The starting design is a nanobody modelled against a bacterial YcfA family protein, with its three CDR loops and part of its framework gathered around the target's C-terminal region.

Target: MRIVRPRKDVETALENKGFRKNNNDHRKFVYYSLSGKKTSIWTKTSHGTSHKDISLDNLKKMAKQCRLTLQDFCDLLDCPLSREEYEQRMVSGGYIMLKQI

Starting nanobody: DVQLVESGGGLVQPGGSLRLSCAASGRTSSIAQMGWFRQAPGKEREFIGAIVWINGEIYYAVSEKGRFTISRDNSKNTLYLQMNSLRPEDTAVYYCAAIALSRGGSRLPPIVYWGQGTLVTVSS

The two are predicted to dock like this:
Amino acid sequence: MRIVRPRKDVETALENKGFRKNNNDHRKFVYYSLSGKKTSIWTKTSHGTSHKDISLDNLKKMAKQCRLTLQDFCDLLDCPLSREEYEQRMVSGGYIMLKQI
Amino acid sequence: DVQLVESGGGLVQPGGSLRLSCAASGRTSSIAQMGWFRQAPGKEREFIGAIVWINGEIYYAVSEKGRFTISRDNSKNTLYLQMNSLRPEDTAVYYCAAIALSRGGSRLPPIVYWGQGTLVTVSS
Repeated sequence: MRIVRPRKDVETALENKGFRKNNNDHRKFVYYSLSGKKTSIWTKTSHGTSHKDISLDNLKKMAKQCRLTLQDFCDLLDCPLSREEYEQRMVSGGYIMLKQI
Repeated sequence: DVQLVESGGGLVQPGGSLRLSCAASGRTSSIAQMGWFRQAPGKEREFIGAIVWINGEIYYAVSEKGRFTISRDNSKNTLYLQMNSLRPEDTAVYYCAAIALSRGGSRLPPIVYWGQGTLVTVSS
């Protein structure tokens, strides 16, 4: 049996961590830097077939899109990984560009 | 904290070349990326390109036409901008910038540091 999370809970957690829902695709979330600038980092909650829940396999896909391990992605969603630390990791890895900070 | 000092600006004829340097000092171990911007009179500051310090990956602005090359000397914490085939429209103050990781752990954002700039004038 796979561990699942309610889609709405995942979307709320993403928004709390600086992701914004795309106006043209409500299931796409784009990370905005702490200075408010749009980055190239995005994920979708529309992976897979479930409309209400996000499966473990889909969480893995979202983690990869967010440039995180699954555990670190879960920590981002569940609070232990702060938005500030996330941004520092993405900058250090070159996933967020200097002009986006 | 990080200090950045640009050098190498000056007057150059159209078609000429110029190499800018940016020396970093202070908390240089915290630097994640360094890059170049420029600002022509009356215009907004324009991104040129940057390097990811840990792995040396370089990226340029989409508008960059291939006349400018970024390189570094990692042992001297120095970033370079080689500018070739210079045109009057390249006249600007060129700024070095660095993004540094904050020491406050997970609670502080990365910080951007700027040099004071070096003037490049391209004129007959």

Numbering is sequential along each chain, not by an antibody scheme. Binder Gln33 hydrogen-bonds to the backbone of target Val91, Ile96 and Leu98, while binder Phe37, Phe47 and Tyr59 line the target from Met97 to Lys99. CDR2 meets target Gly94 and Leu98, and CDR3 covers target Glu87, Gln88, Val91, Leu98 and Ile101.

All structures and effects here are a model's predictions, plausible but untested. Each step makes substitutions in the current lead, initially the starting nanobody.

## Step 1: Positions 59 and 99

Problem. What follows from changing tyrosine 59 to histidine and isoleucine 99 to glutamate?

Solution. Computed binding drops sharply, so the starting design stays. Binder Tyr59 lay against target Met97 and hydrogen-bonded to the Leu98 backbone, while binder Ile99 touched target Val91 and Leu98. The variant cannot be placed reliably. Charge beside that hydrophobic patch is probably costly, though either substitution could be responsible.

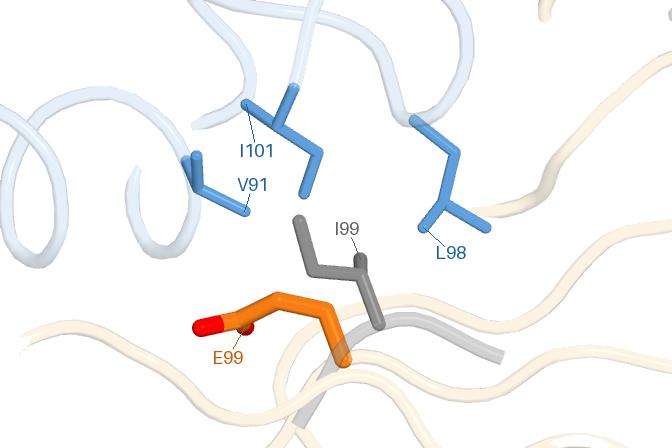
Isoleucine 99 to glutamate, with the old side chain gray, the new one orange, and target Val91, Leu98 and Ile101 blue. Throughout, dashed lines are the polar contacts of just the one model drawn; only those that persist from model to model count as bonds in the text.

## Step 2: Positions 101 and 108

Problem. How do leucine 101 to threonine and leucine 108 to phenylalanine fare together?

Solution. Predicted binding is about the same, and neither is kept. Threonine retains leucine's contact with target Gln88. Binder residue 108, previously peripheral, gains a backbone hydrogen bond to that glutamine. Opposing effects could be cancelling.

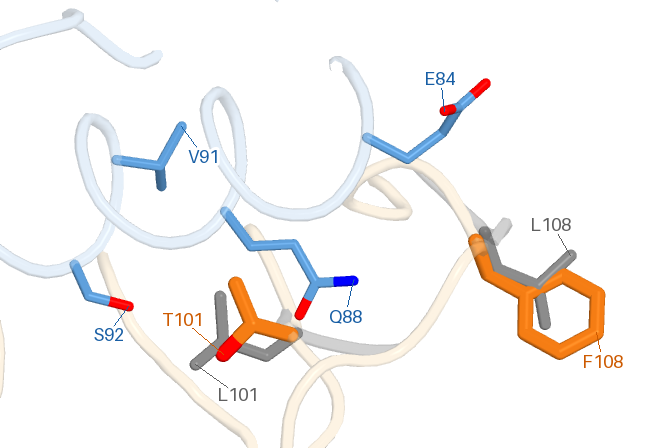
Leucine 101 to threonine and leucine 108 to phenylalanine, with target Glu84, Gln88, Val91 and Ser92.

## Step 3: Position 52

Problem. What does valine 52 to leucine do in CDR2?

Solution. Computed binding holds level, and the current lead stands. Both side chains rest on target Gly94. Extra packing appears elsewhere, perhaps offset by binder Arg45 approaching the similarly charged target Lys37.

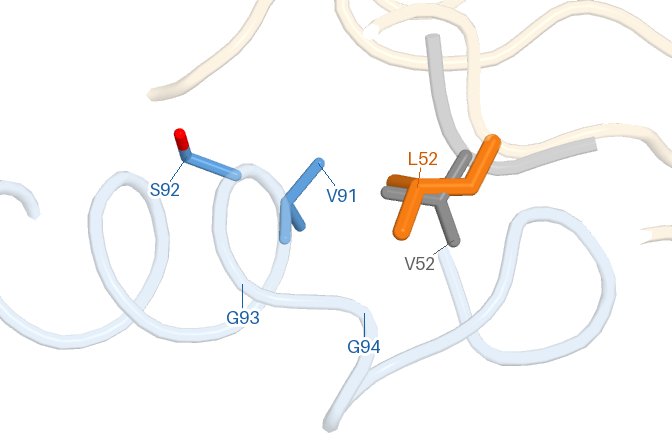
Valine 52 to leucine, with target Val91 through Gly94.

## Step 4: Position 109

Problem. Does proline 109 to serine matter in CDR3?

Solution. It is predicted to leave binding essentially unchanged, so proline stays. Proline only grazes target Leu34 and Glu84, and serine grazes just the leucine, so little contact is at stake.

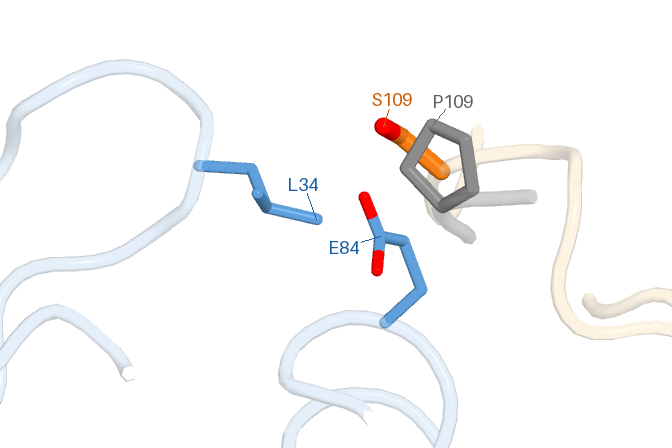
Proline 109 to serine, with target Leu34 and Glu84.

## Step 5: Positions 97 and 106

Problem. What happens with alanine 97 to leucine and serine 106 to tyrosine?

Solution. The pair is predicted to weaken binding greatly and is dropped. The alanine lightly touched target Leu98, and the serine skirted target Ser82, Glu84 and Glu85. No dependable arrangement emerges for the variant. Added bulk may disturb CDR3 at either site.

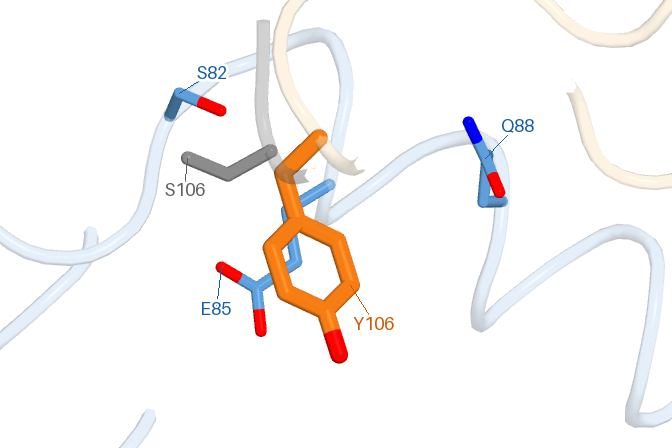
Serine 106 to tyrosine, with target Ser82, Glu85 and Gln88.

## Step 6: Position 103

Problem. What is the effect of arginine 103 to proline?

Solution. Computed binding goes up, making this variant the current lead. Neither residue touches the target consistently, so contacts do not explain the gain. Proline restricts the backbone and may hold CDR3 in a useful shape.

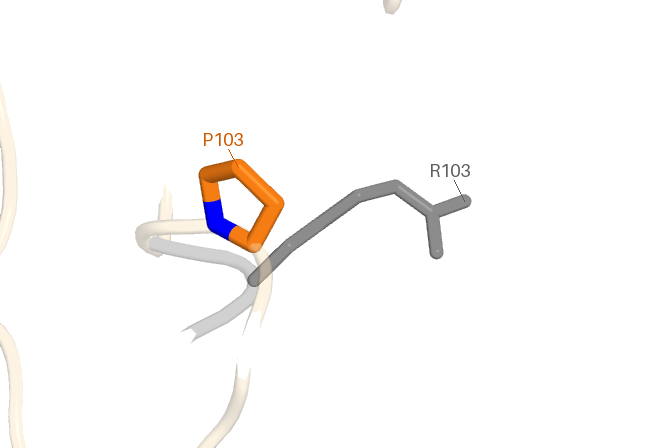
Arginine 103 to proline, with no target residue near enough to draw.

## Step 7: Positions 54 and 101

Problem. How do isoleucine 54 to tyrosine and leucine 101 to histidine compare with the current lead?

Solution. Computed binding goes down, and neither is kept. Tyrosine lies against target Ser92 and Gly93, where isoleucine only brushed the serine. Histidine keeps leucine's packing on target Gln88 and adds hydrogen bonds to Gln88 and Ser92. However, binder Ser102 and Ser106 lose their backbone hydrogen bonds to target Gln88 and Ser82, which may outweigh the additions.

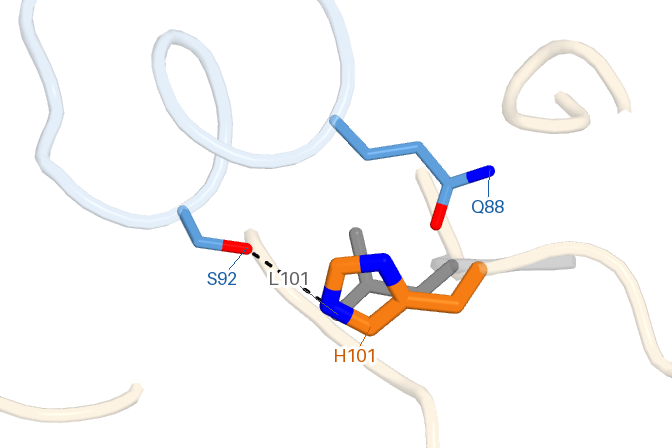
Leucine 101 to histidine, with target Gln88 and Ser92.

## Step 8: Positions 107 and 112

Problem. What comes of arginine 107 to leucine with valine 112 to tryptophan?

Solution. They are predicted to weaken binding and are set aside. Binder position 107 remains marginal, near target Ser82 and Glu84. Tryptophan keeps valine's contact with target Ile101 and reaches Leu98, but binder Gln33 loses its hydrogen bond to that leucine's backbone. The large ring may displace this target segment.

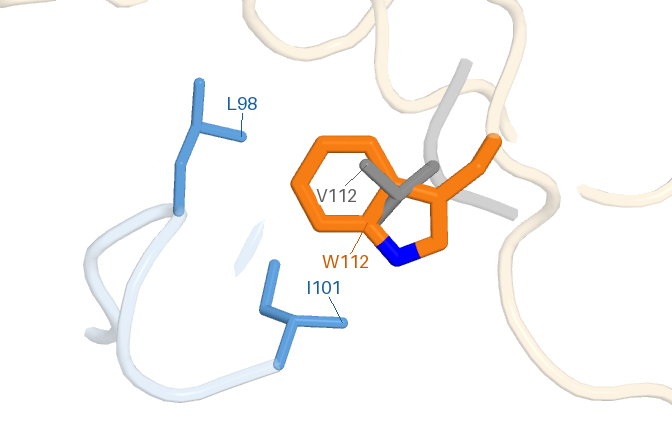
Valine 112 to tryptophan, with target Leu98 and Ile101.

## Step 9: Position 109

Problem. What does proline 109 to lysine do?

Solution. Computed binding falls, so proline remains. Lysine presses on target Leu34, which proline only skimmed, but binder Ser106 loses its backbone bond to target Ser82. Since serine was tolerated here, lysine's length or charge is a likelier cause than losing the ring.

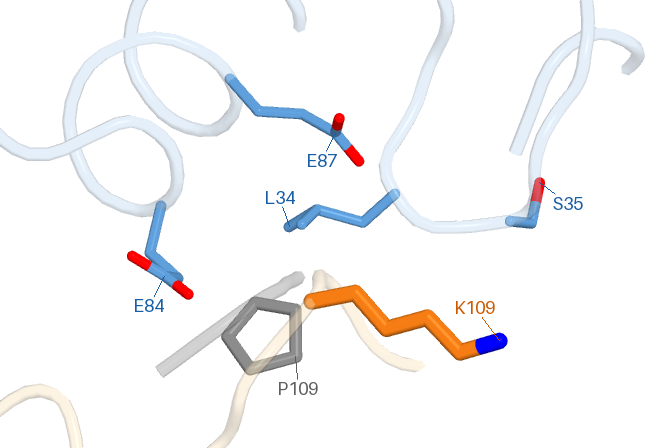
Proline 109 to lysine, with target Leu34, Ser35, Glu84 and Glu87.

## Step 10: Positions 32 and 110

Problem. How do alanine 32 to threonine and proline 110 to tyrosine fare?

Solution. Predicted binding is far weaker, and the current lead stands. The alanine sat against target Val91, and the proline against target Glu87 and Gln88. The variant's placement is uncertain, but either larger side chain might crowd this helix.

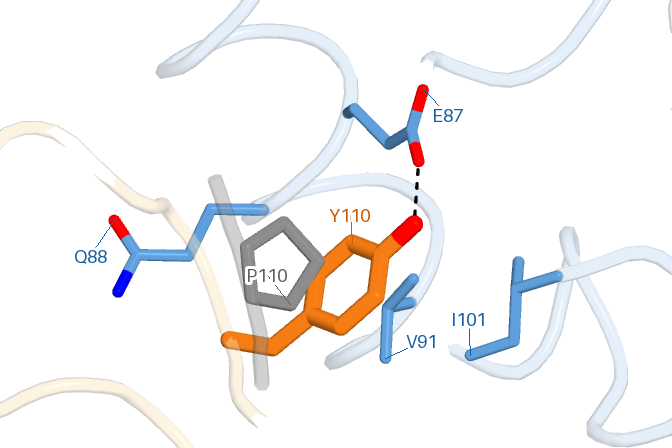
Proline 110 to tyrosine, with target Glu87, Gln88, Val91 and Ile101.

## Step 11: Position 99

Problem. What follows from isoleucine 99 to tyrosine in CDR3?

Solution. This substitution is predicted to strengthen binding and joins Pro103 in the current lead. Tyrosine keeps the contacts with target Val91 and Leu98 and extends to Met97 and Ile101. Binder Leu101 and Val112 also gain packing. Fuller coverage of the hydrophobic patch probably outweighs a lost backbone bond from binder Ser106 to target Ser82.

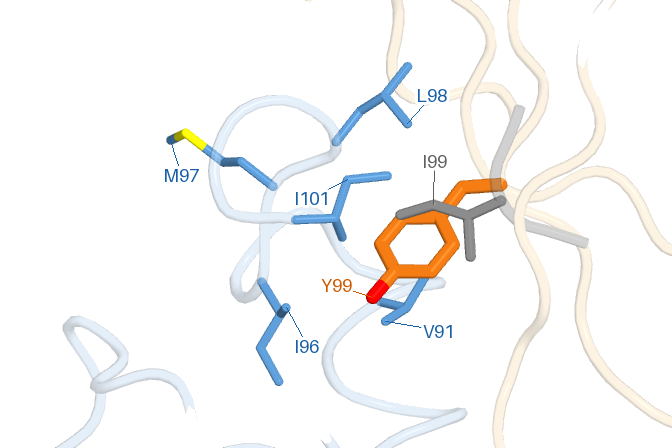
Isoleucine 99 to tyrosine, with target Val91, Met97, Leu98 and Ile101.

## Step 12: Positions 52 and 102

Problem. What happens with valine 52 to asparagine and serine 102 to leucine?

Solution. Computed binding goes down, so both are dropped. Asparagine trades packing on target Gly94 for a hydrogen bond to the Ser92 backbone, while binder residue 102 keeps its backbone bond to target Gln88. Several hydrophobic contacts with target Val91 and Leu98 disappear, a possible cause despite new packing elsewhere.

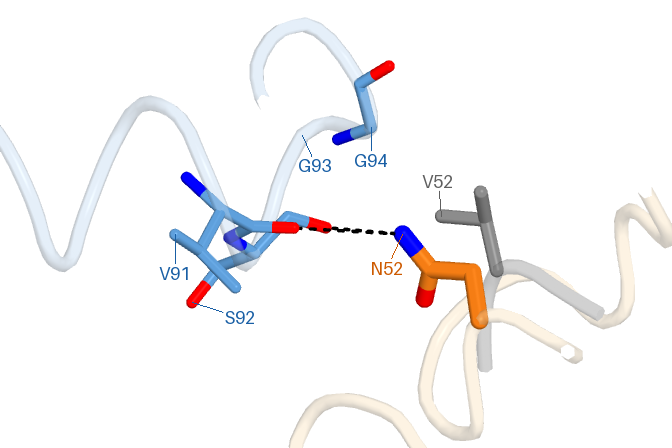
Valine 52 to asparagine, with target Val91 through Gly94.

## Step 13: Position 101

Problem. What does leucine 101 to threonine do alone?

Solution. It is predicted to weaken binding, so leucine stays. Leucine now spans target Gln88, Val91 and Ser92, whereas the shorter threonine reaches only Gln88, and binder Ser102 loses its backbone bond there. In step 2, the companion substitution or the different background may have hidden this cost.

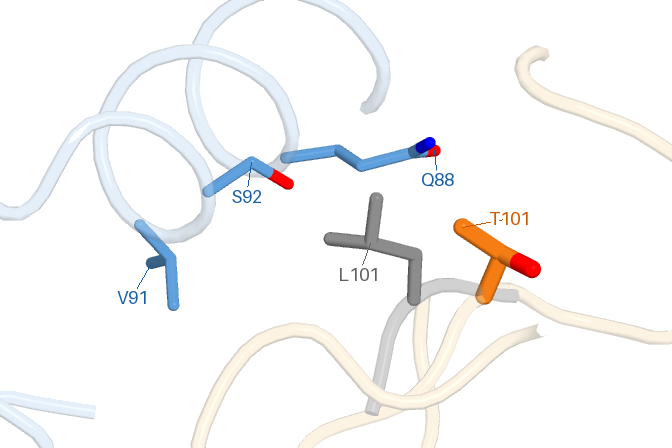
Leucine 101 to threonine, with target Gln88, Val91 and Ser92.

## Step 14: Positions 34 and 102

Problem. What comes of methionine 34 to tyrosine with serine 102 to threonine?

Solution. Computed binding falls steeply, and neither is kept. Threonine retains the backbone bond to target Gln88 and adds a side-chain bond. Tyrosine, like methionine, scarcely reaches target Leu98. Binder Ala32 and Leu101 lose target Val91, and binder Pro110 loses target Glu87. The methionine's position usually faces the nanobody core, so a ring might shift the loops.

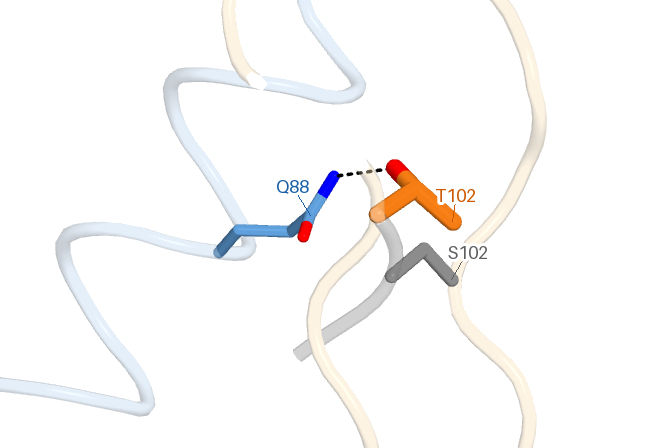
Serine 102 to threonine, with target Gln88.

## Step 15: Positions 101 and 109

Problem. How do leucine 101 to tyrosine and proline 109 to serine perform?

Solution. Together they are predicted to weaken binding greatly, leaving the current lead in place. Tyrosine keeps target Gln88 but loses Val91 and Ser92, and serine loosens the packing proline now has on target Leu34. Binder Ser102 again loses its backbone bond. Serine's earlier neutrality casts suspicion on tyrosine, though the background has changed.

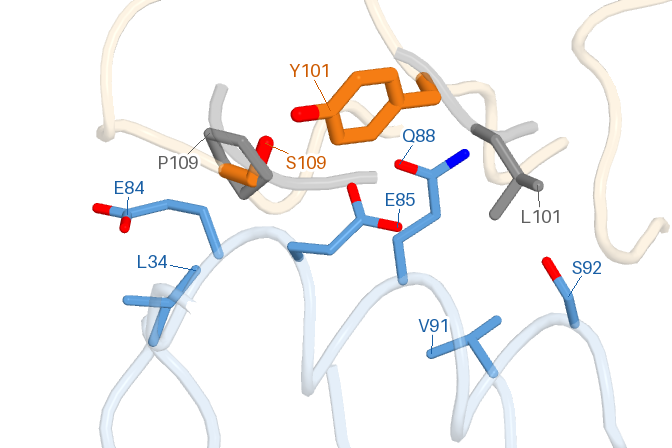
Leucine 101 to tyrosine and proline 109 to serine, with target Leu34, Gln88, Val91 and Ser92.

## Step 16: Positions 32 and 107

Problem. What is the effect of alanine 32 to valine with arginine 107 to serine?

Solution. Computed binding goes far down, and both are discarded. The alanine nestled against target Val91 and Ser92, while the arginine hardly met target Ser82 and Glu84. No convincing complex forms in the model. As in step 10, crowding at binder position 32 is plausible but not isolated.

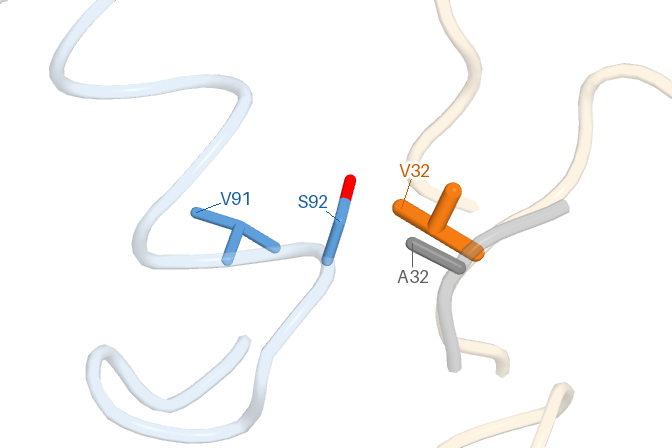
Alanine 32 to valine, with target Val91 and Ser92.

## Step 17: Positions 52 and 99

Problem. What happens with valine 52 to leucine and tyrosine 99 to valine?

Solution. Computed binding rises, and both enter the current lead. Leucine covers target Gly93 as well as Gly94, where absent side chains allow a close approach. Binder Val99 gives up target Met97 but keeps Val91, Leu98 and Ile101. Elsewhere, packing is gained on target Glu84 and lost on Val91 and Leu98, so contacts explain the result only partly. The leucine alone was neutral on an earlier background, and neither substitution can take sole credit.

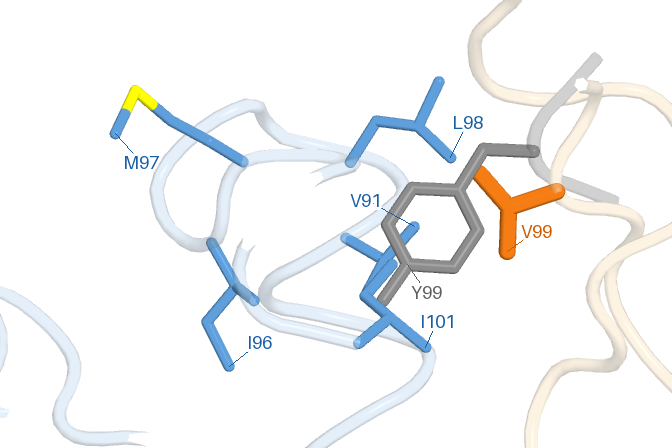
Tyrosine 99 to valine, with target Val91, Met97, Leu98 and Ile101.

## Step 18: Positions 33 and 110

Problem. How do glutamine 33 to tyrosine and proline 110 to methionine fare?

Solution. They are predicted to weaken binding severely and are not kept. The variant has no reliable placement. Tyrosine probably cannot reproduce the glutamine amide's bonds to the backbone of target Val91, Ile96 and Leu98, and methionine may spoil proline's fit against target Glu87 and Gln88.

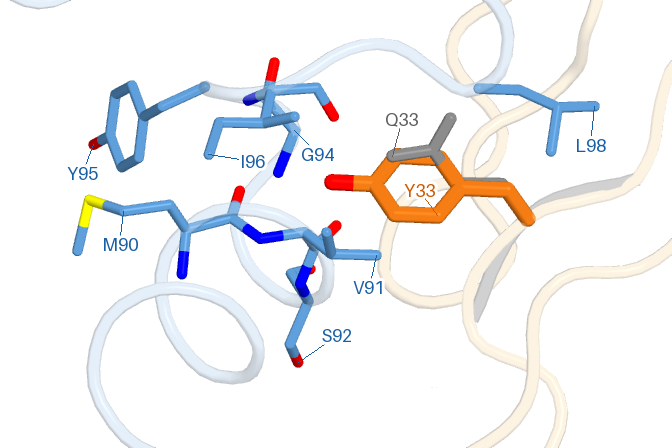
Glutamine 33 to tyrosine, overlaid on the earlier design's pose, with target Val91, Ile96 and Leu98.

## Step 19: Position 97

Problem. What does alanine 97 to tyrosine do?

Solution. Computed binding drops sharply, so alanine stays. It made only glancing contact with target Leu98, and the variant cannot be positioned with confidence. Together with the leucine in step 5, this suggests little room at the base of CDR3.

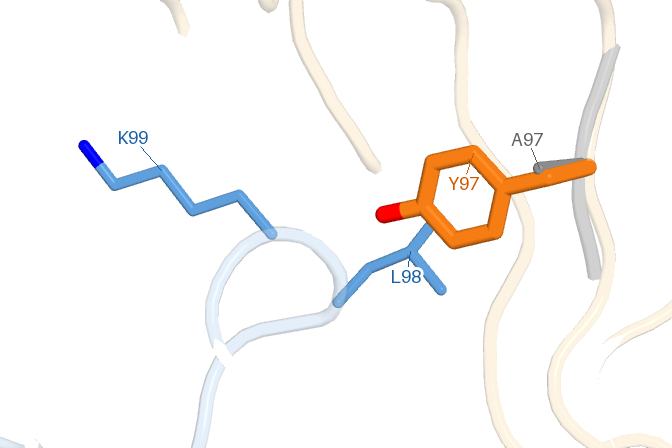
Alanine 97 to tyrosine, overlaid on the earlier design's pose, with target Leu98 and Lys99.

## What the predictions favor

The best design comes from step 17 and differs from the start by valine 52 to leucine, isoleucine 99 to valine and arginine 103 to proline. Its predicted binding is far stronger than the starting design's, with moderate confidence in the modelled interface.

Final nanobody: DVQLVESGGGLVQPGGSLRLSCAASGRTSSIAQMGWFRQAPGKEREFIGAILWINGEIYYAVSEKGRFTISRDNSKNTLYLQMNSLRPEDTAVYYCAAVALSPGGSRLPPIVYWGQGTLVTVSS

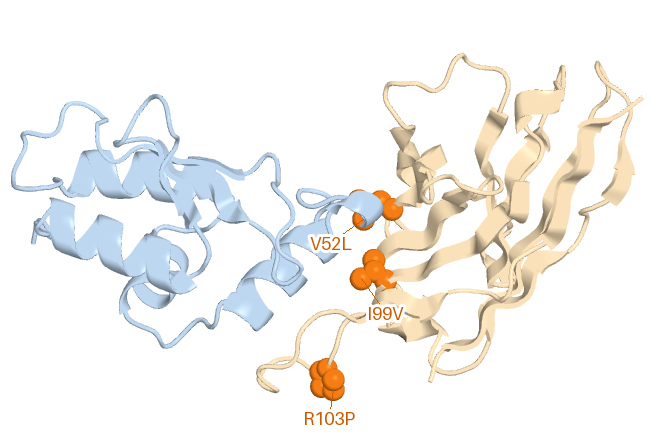
The final complex, with the target pale blue, the binder pale orange and side chains that differ from the start as orange spheres.

The predictions favor a binder that hydrogen-bonds to the target's exposed backbone and covers the hydrophobic surface beside it. Binder Gln33 and Tyr59 supply those bonds, while Phe37, Phe47 and Ala50 pack around target Leu98 and Lys99. Binder position 99 suits an uncharged, largely hydrophobic side chain, either tyrosine or, better, valine paired with Leu52. Along the target helix, the preferred binder residues are Leu101 and Pro110, with a backbone bond from Ser102 to target Gln88. Proline is favored at binder position 103 even without a steady contact.

The predictions argue against bulk at binder position 97, lysine at 109 and replacing Leu101. With less certainty, because the substitutions came in pairs, they also disfavor enlarging binder positions 32, 34 and 112, placing a negative charge at 99, and giving up Gln33.